# Editing a nanobody against a putative quinol monooxygenase

The target is a putative quinol monooxygenase from Pseudonocardia sp.

Target sequence: MFDSPTPPTLLAKLTALPGKDNEVAALLAELAQEVRAEPGNVVFTVHRLRDDQNVFLVYEVYEDEHAFRAHMSTTHGLTFNERIETLVEGGASQLTWLTSNDT

Starting nanobody, numbered sequentially along its chain: QVQLVESGGGSVQAGGSLRLSCAASGNTSIIKSVGWFRQAPGKEREGVAALRTRSGRTYYADSVKGRFTVSLDNAKNTVYLQMNSLKPEDTALYYCAATIFYVNLANIREDDFDYWGQGTQVTVSA

Computed backbone of the complex, before any changes:
Amino acid sequence: MFDSPTPPTLLAKLTALPGKDNEVAALLAELAQEVRAEPGNVVFTVHRLRDDQNVFLVYEVYEDEHAFRAHMSTTHGLTFNERIETLVEGGASQLTWLTSNDT
Amino acid sequence: QVQLVESGGGSVQAGGSLRLSCAASGNTSIIKSVGWFRQAPGKEREGVAALRTRSGRTYYADSVKGRFTVSLDNAKNTVYLQMNSLKPEDTALYYCAATIFYVNLANIREDDFDYWGQGTQVTVSA
Repeated sequence: MFDSPTPPTLLAKLTALPGKDNEVAALLAELAQEVRAEPGNVVFTVHRLRDDQNVFLVYEVYEDEHAFRAHMSTTHGLTFNERIETLVEGGASQLTWLTSNDT
Repeated sequence: QVQLVESGGGSVQAGGSLRLSCAASGNTSIIKSVGWFRQAPGKEREGVAALRTRSGRTYYADSVKGRFTVSLDNAKNTVYLQMNSLKPEDTALYYCAATIFYVNLANIREDDFDYWGQGTQVTVSA
């Protein structure tokens, strides 16, 4: 995947611990504003499962591997990850890397 | 770059204990989590235990919970896996792994880890 010229594309799943879903939602809303301002971010959209409000899915696309590495080094990203450690299962998101089916 | 070297494997009778060590070197400050994986003959590699380096929070597979303990010595850049009450089913090649990402450790997946050691054999006889 990362040695391919295709734009890095992923789903991030977060499962809020009981009673923490609104706090996770607020933190993701703050993060989304910062991530969308990154020069190399193409898409950052946050969703919740209809039938389980504790589960969030974030669809992310970056221009290239350099842009994704820059994203991973941002202060807003590091701060977000520290804040959610006690709010979600496993202390972080679960990442699933994607390949486009549209080309 | 990060290098990981395991040691402490060996043979032990069921009910016994072993302590595995994983010495980390290189740019270790970027590591967010370290974990232990194992691979039994003919099986896929599975996550056993993990630790978040900043908070010290630990995570365990159900099969080892209460018997295994993961810990970190920051001064030595060394991760330990204390394995107590060993069973023949614990026989496997044990790997140390590290990741630079904040990843969900409630489900310890090998795809989430970037750096791997060579493995150390643990054999538990009945």

All structures and binding effects described here are computed, and none is measured.

## Phe101→Met + Asn104→Trp

Problem: In the binder's CDR3 loop, Phe101 rests against target Phe68 and Met72. Asn104 hydrogen-bonds to the backbones of target Glu89 and Ser93 and touches Gly90 and Gln94. What happens with methionine at 101 and tryptophan at 104?

Solution: The pair is predicted to diminish binding sharply, so the starting design remains the incumbent. No reliable bound arrangement emerges. Tryptophan may be too bulky so near the target's backbone, though losing the ring at 101 could also matter.

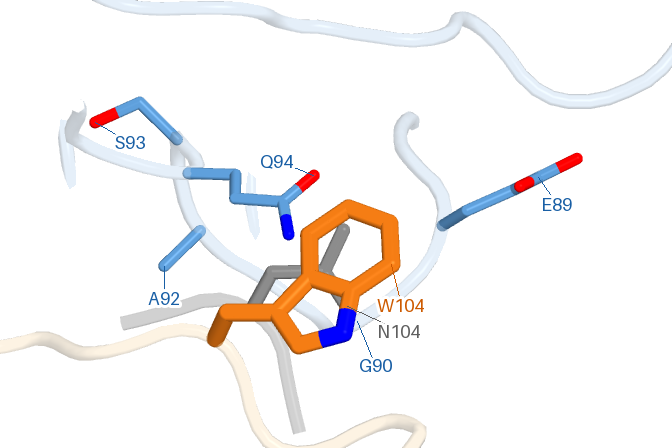
Asn104→Trp near target Glu89, Gly90, Ser93 and Gln94, with the old side chain gray, the new one orange and target residues blue. Here and below, any dashes link polar atoms that lie close in one sampled model; only those that persist from model to model count as bonds in the text.

## Asn104→Ser

Problem: Binder Asn104 lies along target Glu89, Gly90, Ser93 and Gln94. How does the shorter serine fare there?

Solution: Serine is predicted to boost binding, and this candidate becomes the incumbent. Ser104 keeps the hydrogen bonds to Glu89 and Ser93 and the contact with Gln94, while binder Val103 now meets target Leu95. A smaller polar side chain probably lets the loop settle more comfortably.

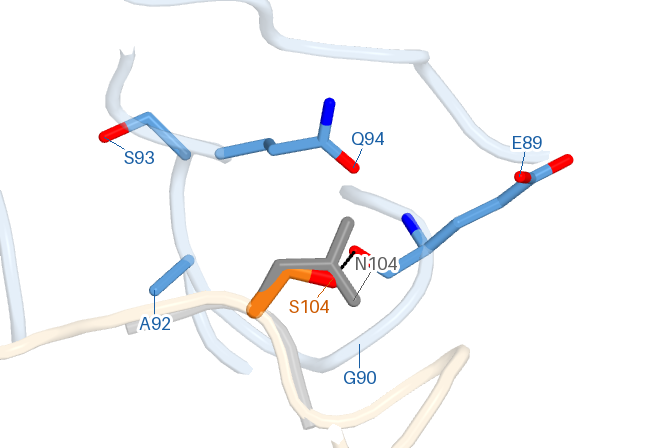
Asn104→Ser beside target Glu89, Gly90, Ser93 and Gln94.

## Arg54→Phe + Leu105→Ile

Problem: Arg54, in the binder's CDR2, forms a salt bridge with target Glu82, and binder Leu105 shares a backbone hydrogen bond with target Gly90. What do phenylalanine at 54 and isoleucine at 105 do?

Solution: They are predicted to diminish binding greatly, and neither is kept. The candidate cannot be placed with confidence. Phenylalanine cannot form the salt bridge, and isoleucine branches close to the backbone, which might strain the bond to Gly90. Either could be responsible.

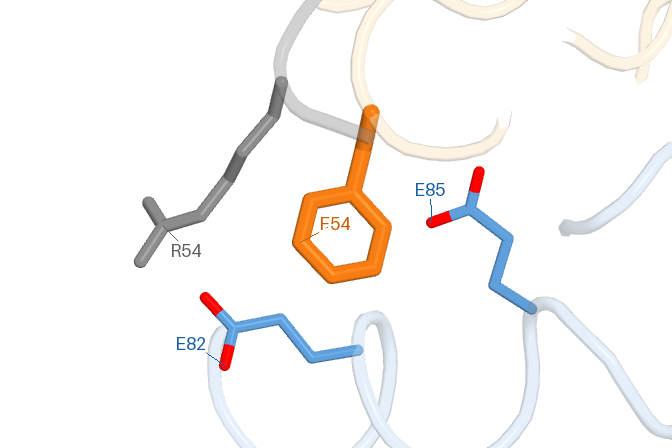
Arg54→Phe with target Glu82 and Glu85.

## Ala106→Lys

Problem: Binder Ala106 sits against target Glu89. What follows from placing a positively charged lysine beside this acidic residue?

Solution: The incumbent stays, because lysine is predicted to diminish binding severely. No dependable complex is available to show why. The position may need a compact residue more than a complementary charge.

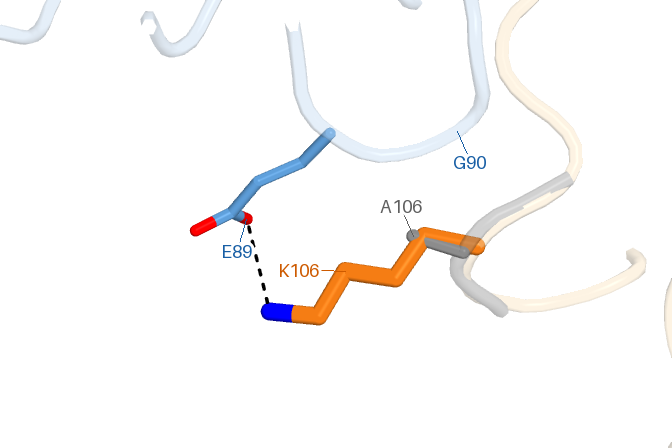
Ala106→Lys next to target Glu89 and Gly90.

## Phe101→Tyr + Asp111→Glu

Problem: Binder Phe101 contacts target Phe68 and Met72, while binder Asp111 has no lasting contact with the target. What comes of adding a hydroxyl to the ring and lengthening the acid?

Solution: Together the edits are predicted to boost binding, and both enter the incumbent. Tyr101 retains Phe68 and Met72 and also reaches target Trp97, while Glu111 stays out of steady contact. Fuller coverage of this hydrophobic patch is the likeliest reason, although the candidate does not separate the edits.

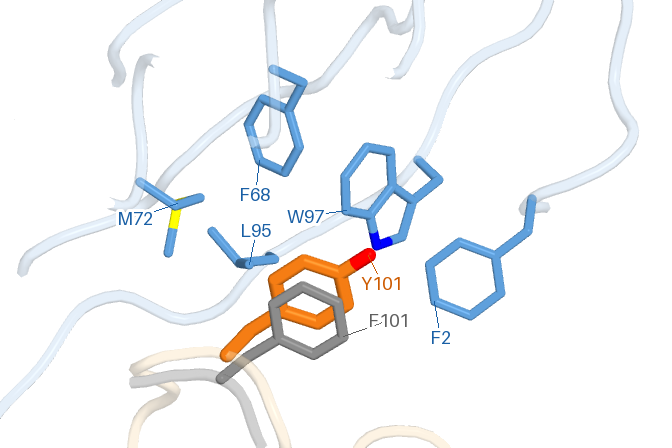
Phe101→Tyr among target Phe68, Met72, Leu95 and Trp97.

## Thr28→Ile + Ala106→Lys

Problem: Thr28, in the binder's CDR1, makes no regular target contact, and binder Ala106 now only grazes target Glu89 and Gly90. How does isoleucine at 28 combine with lysine at 106?

Solution: This combination is predicted to diminish binding steeply and is dropped. Ile28 remains off the interface. Lys106 forms a salt bridge with Glu89 and binder Tyr102 gains target Leu78, but binder Ser104 loses its hydrogen bond to the Glu89 backbone. Since lysine also does poorly alone, it plausibly disturbs the loop more than a salt bridge can repay.

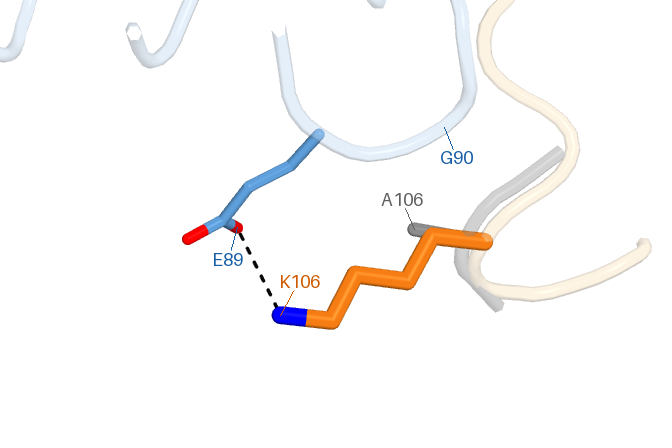
Ala106→Lys with target Glu89 and Gly90.

## Tyr101→Phe + Val103→Leu

Problem: Binder Tyr101 covers target Phe68, Met72 and Trp97, and binder Val103 touches target Leu95. What if 101 returns to phenylalanine while 103 grows to leucine?

Solution: The change is predicted to diminish binding, so the incumbent holds. Leu103 still meets Leu95, but Phe101 keeps only Met72, and the bond from binder Ser104 to target Glu89 disappears. This fits a preference for tyrosine, though the larger leucine could also shift the loop.

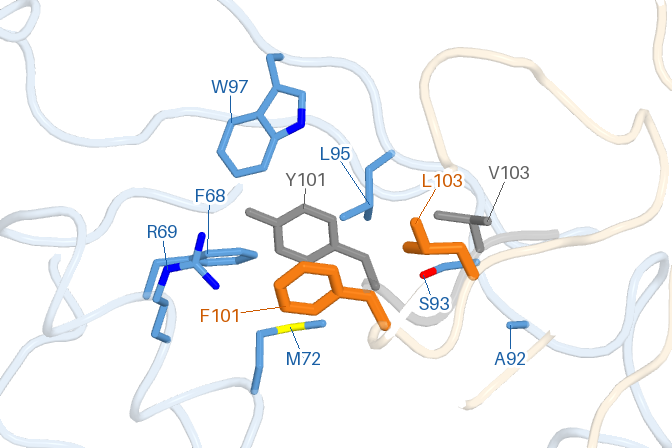
Tyr101→Phe + Val103→Leu near target Phe68, Met72, Leu95 and Trp97.

## Tyr101→Val + Arg109→Trp

Problem: Binder Tyr101 lies on target Phe68, Met72 and Trp97. Binder Arg109 leans on target Gln94 and hydrogen-bonds to the Leu95 backbone. How do valine at 101 and tryptophan at 109 compare?

Solution: These edits are predicted to diminish binding by a wide margin and are discarded. The complex has no trustworthy geometry. Valine is probably too short to span the patch, and rigid tryptophan may be unable to reproduce arginine's hydrogen bond.

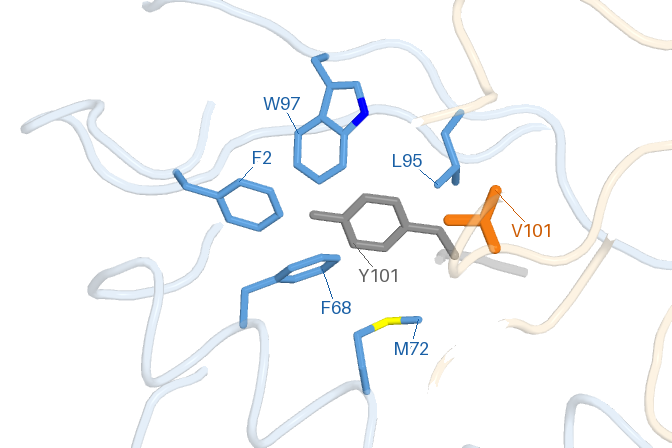
Tyr101→Val laid onto the incumbent's pose, near target Phe68, Met72 and Trp97.

## Arg54→Tyr + Tyr101→Leu

Problem: In the incumbent, Arg54 only brushes target Glu82, while Tyr101 engages target Phe68, Met72 and Trp97. What results from tyrosine at 54 and leucine at 101?

Solution: Both are set aside, as the pair is predicted to diminish binding heavily. Its contacts cannot be read reliably. Leucine is hydrophobic but lacks a flat ring to lay against aromatic partners, and removing a positive charge near Glu82 may also cost something.

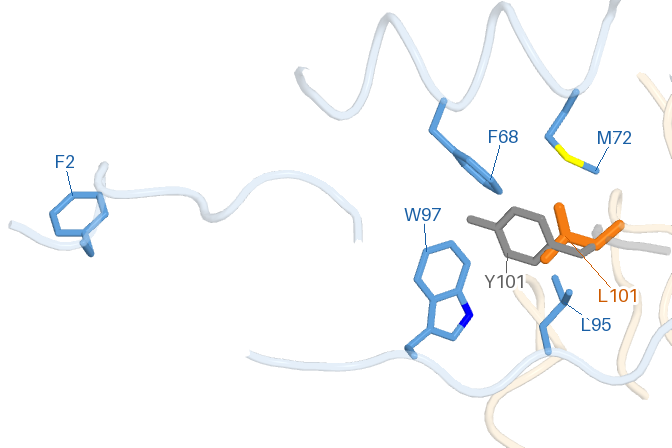
Tyr101→Leu facing target Phe68, Met72 and Trp97.

## Arg57→Ile + Asp112→Glu

Problem: Binder Arg57 lies against target Glu85, and binder Asp112 has only slight contact with target Leu95. What is the effect of isoleucine at 57 and glutamate at 112?

Solution: The edits are predicted to diminish binding strongly, leaving the incumbent unchanged. No convincing placement is found. Arginine may suit the acidic surroundings of Glu85 better than a hydrocarbon does, but an effect of Glu112 cannot be excluded.

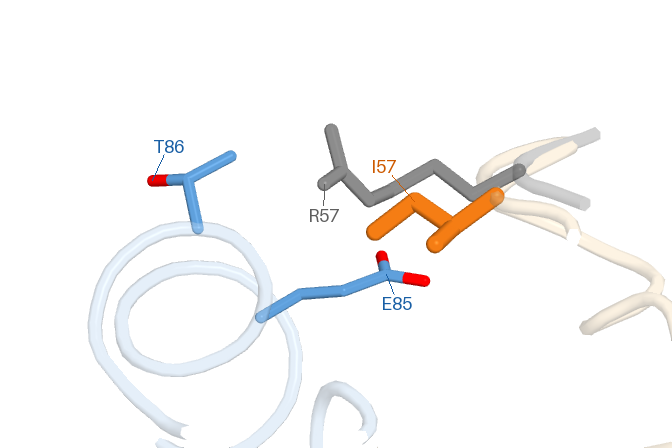
Arg57→Ile superimposed on the incumbent's pose, beside target Glu85 and Thr86.

## Tyr59→Glu

Problem: Binder Tyr59, in CDR2, rests on target Gly90. How does glutamate behave in its place?

Solution: Glutamate is predicted to diminish binding, and tyrosine stays. Glu59 finds no stable partner. Binder Arg52 moves its hydrogen bond from the backbone of target Gly90 to that of Gly91, while binder Arg57 picks up Gly90 and the target's Glu85 backbone. A ring probably covers the exposed glycine better, and a negative charge may be unwelcome on this acidic surface.

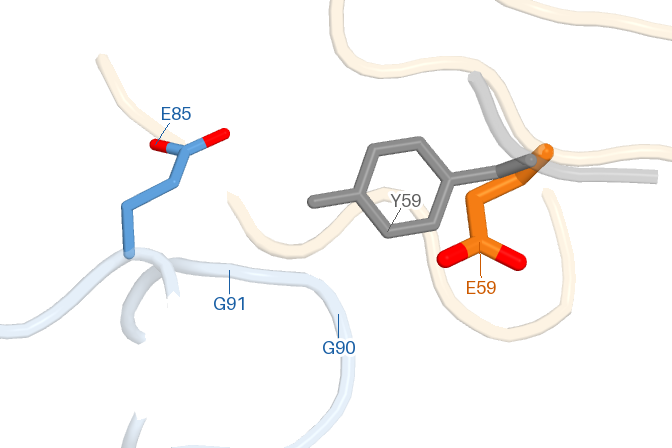
Tyr59→Glu near target Glu85, Gly90 and Gly91.

## Ile108→Leu + Asp114→His

Problem: Neither Ile108 nor Asp114, both in the binder's CDR3, touches the target consistently. What happens when they become leucine and histidine?

Solution: The pair is predicted to boost binding and is carried into the incumbent. Neither new residue makes steady target contact, so contacts do not explain the gain. A change in loop shape or a reduction in negative charge might contribute.

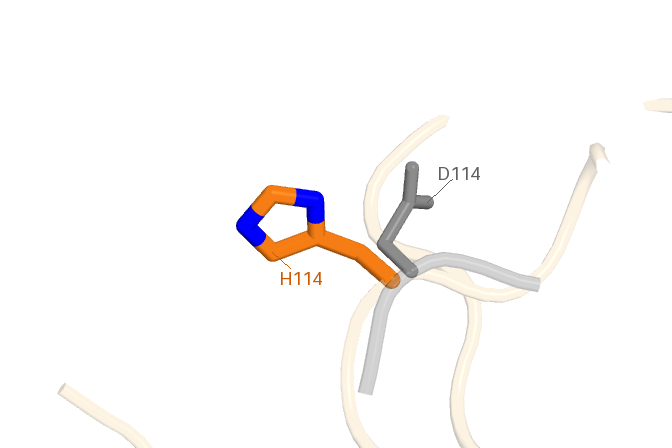
Asp114→His, with no target residue close enough to be drawn.

## Ser104→Arg + Arg109→Leu

Problem: Binder Ser104 bonds to the backbones of target Glu89 and Ser93 and touches Gly90 and Gln94. Binder Arg109 contacts Gln94 and bonds to the target's Leu95 backbone. What do arginine at 104 and leucine at 109 bring?

Solution: They are predicted to diminish binding drastically, and the incumbent stands. The bound arrangement is uncertain. Arginine may overfill the space at 104, and leucine's side chain cannot donate a hydrogen bond.

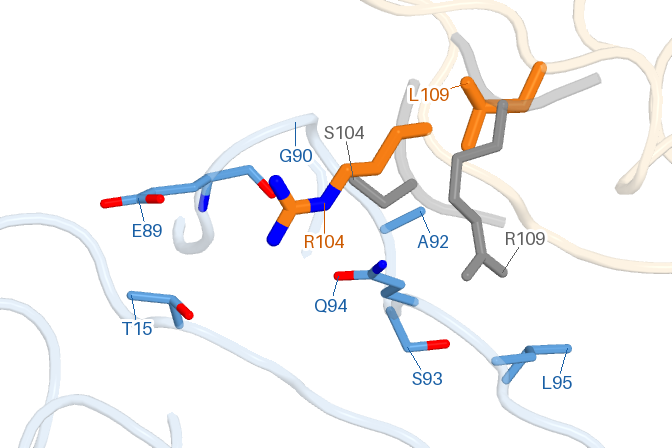
Ser104→Arg + Arg109→Leu along target Glu89, Gly90, Ser93, Gln94 and Leu95.

## Tyr102→His + Ser104→Thr

Problem: Binder Tyr102 presses on target Asn81, and binder Ser104 sits among target Glu89, Gly90, Ser93 and Gln94. How do the chemically similar histidine and threonine perform?

Solution: Even these edits are predicted to diminish binding greatly, and neither is adopted. No clear binding mode results. Threonine's extra methyl group could crowd a tight site, or histidine's smaller ring could cover Asn81 less well.

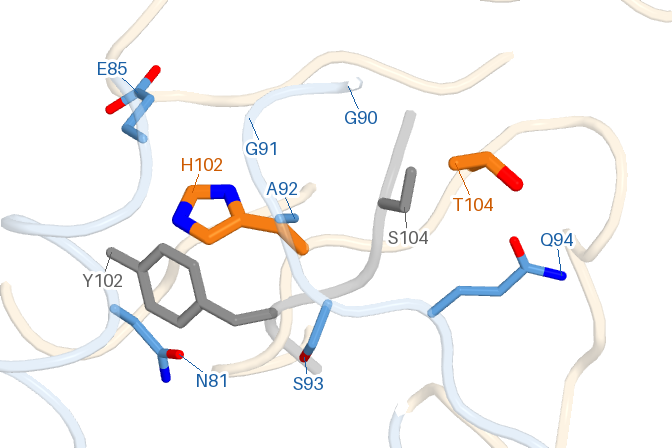
Tyr102→His + Ser104→Thr near target Asn81, Gly90, Ser93 and Gln94.

## Tyr101→Trp + Leu105→Tyr

Problem: Binder Tyr101 meets target Phe68, Met72 and Trp97, and the backbone of binder Leu105 bonds to target Gly90. What do the larger tryptophan at 101 and tyrosine at 105 do?

Solution: Enlarging both is predicted to diminish binding sharply, so the incumbent is retained. Trp101 adds target Leu95 to its contacts, and Tyr105 keeps the backbone bond while lying against Gly90. Binder Arg52 also gains a bond to target Gly91. However, binder Tyr59 loses Gly90, Val103 loses Leu95, and Ser104 loses its bond to target Glu89. The larger residues seem to gain contacts at their neighbors' expense.

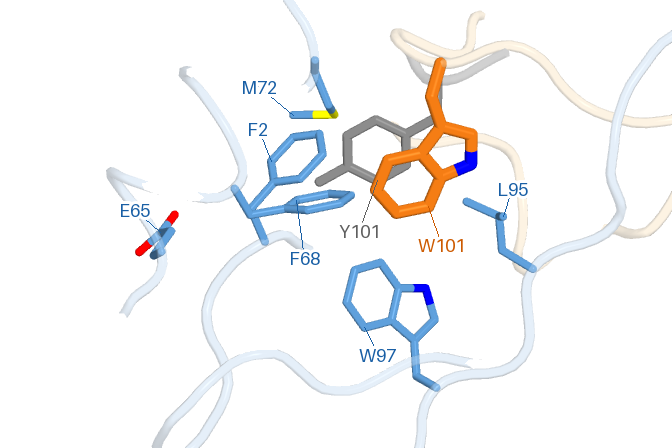
Tyr101→Trp among target Phe68, Met72, Leu95 and Trp97.

## Tyr59→Leu + Asn107→Ser

Problem: Binder Tyr59 covers target Gly90, and binder Asn107 skims target Gln94. What comes of leucine at 59 and serine at 107?

Solution: The combination is predicted to diminish binding severely and is not kept. It yields no reliable model of the complex. As with glutamate at 59, losing the ring may matter, though Ser107 could share the blame.

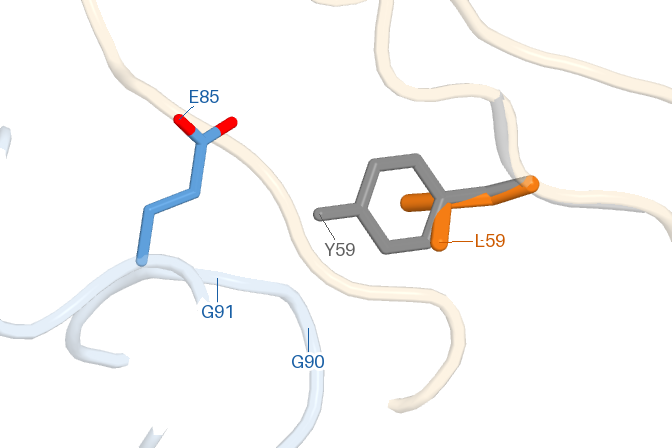
Tyr59→Leu overlaid on the incumbent's pose, near target Glu85, Gly90 and Gly91.

## The resulting design

The best design carries Phe101→Tyr + Asn104→Ser + Ile108→Leu + Asp111→Glu + Asp114→His. Together these edits are predicted to boost binding greatly over the start, and the interface is modelled with confidence.

Final sequence: QVQLVESGGGSVQAGGSLRLSCAASGNTSIIKSVGWFRQAPGKEREGVAALRTRSGRTYYADSVKGRFTVSLDNAKNTVYLQMNSLKPEDTALYYCAATIYYVSLANLREEDFHYWGQGTQVTVSA

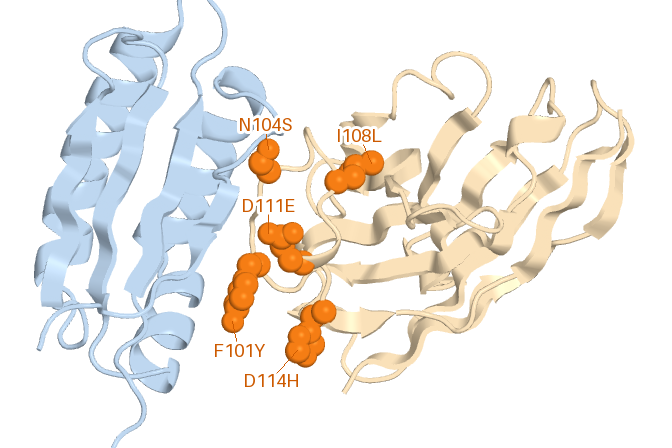
The whole final complex, with the target pale blue, the binder pale orange and side chains that differ from the start as orange spheres.

## What this target wants from a binder

The predictions favor a CDR3 that follows the target's backbone closely, with binder Ser104 bonding to target Glu89 and Ser93, Leu105 to target Gly90, and Arg109 to target Leu95. Small, polar serine at 104 is the only gain traced to a single edit. Tyrosine appears to suit 101, where it spans target Phe68, Met72 and Trp97. Beside it, the ring of Tyr102 rests on target Asn81 and the compact Val103 on target Leu95.

In CDR2, the favored designs face an acidic helix with positive and polar side chains: Arg52, Ser55 and Arg57 at target Glu85, and Arg54 at target Glu82. They also keep the ring of Tyr59 over target Gly90.

The predictions disfavor lysine at 106 and glutamate at 59, each tested alone. Paired edits argue, less directly, against bulk at 104, against tryptophan or non-aromatic residues at 101, and against replacing Leu105 or the arginines at 54, 57 and 109. An added salt bridge or contact appears to be a poor trade when it displaces existing bonds to the target's backbone.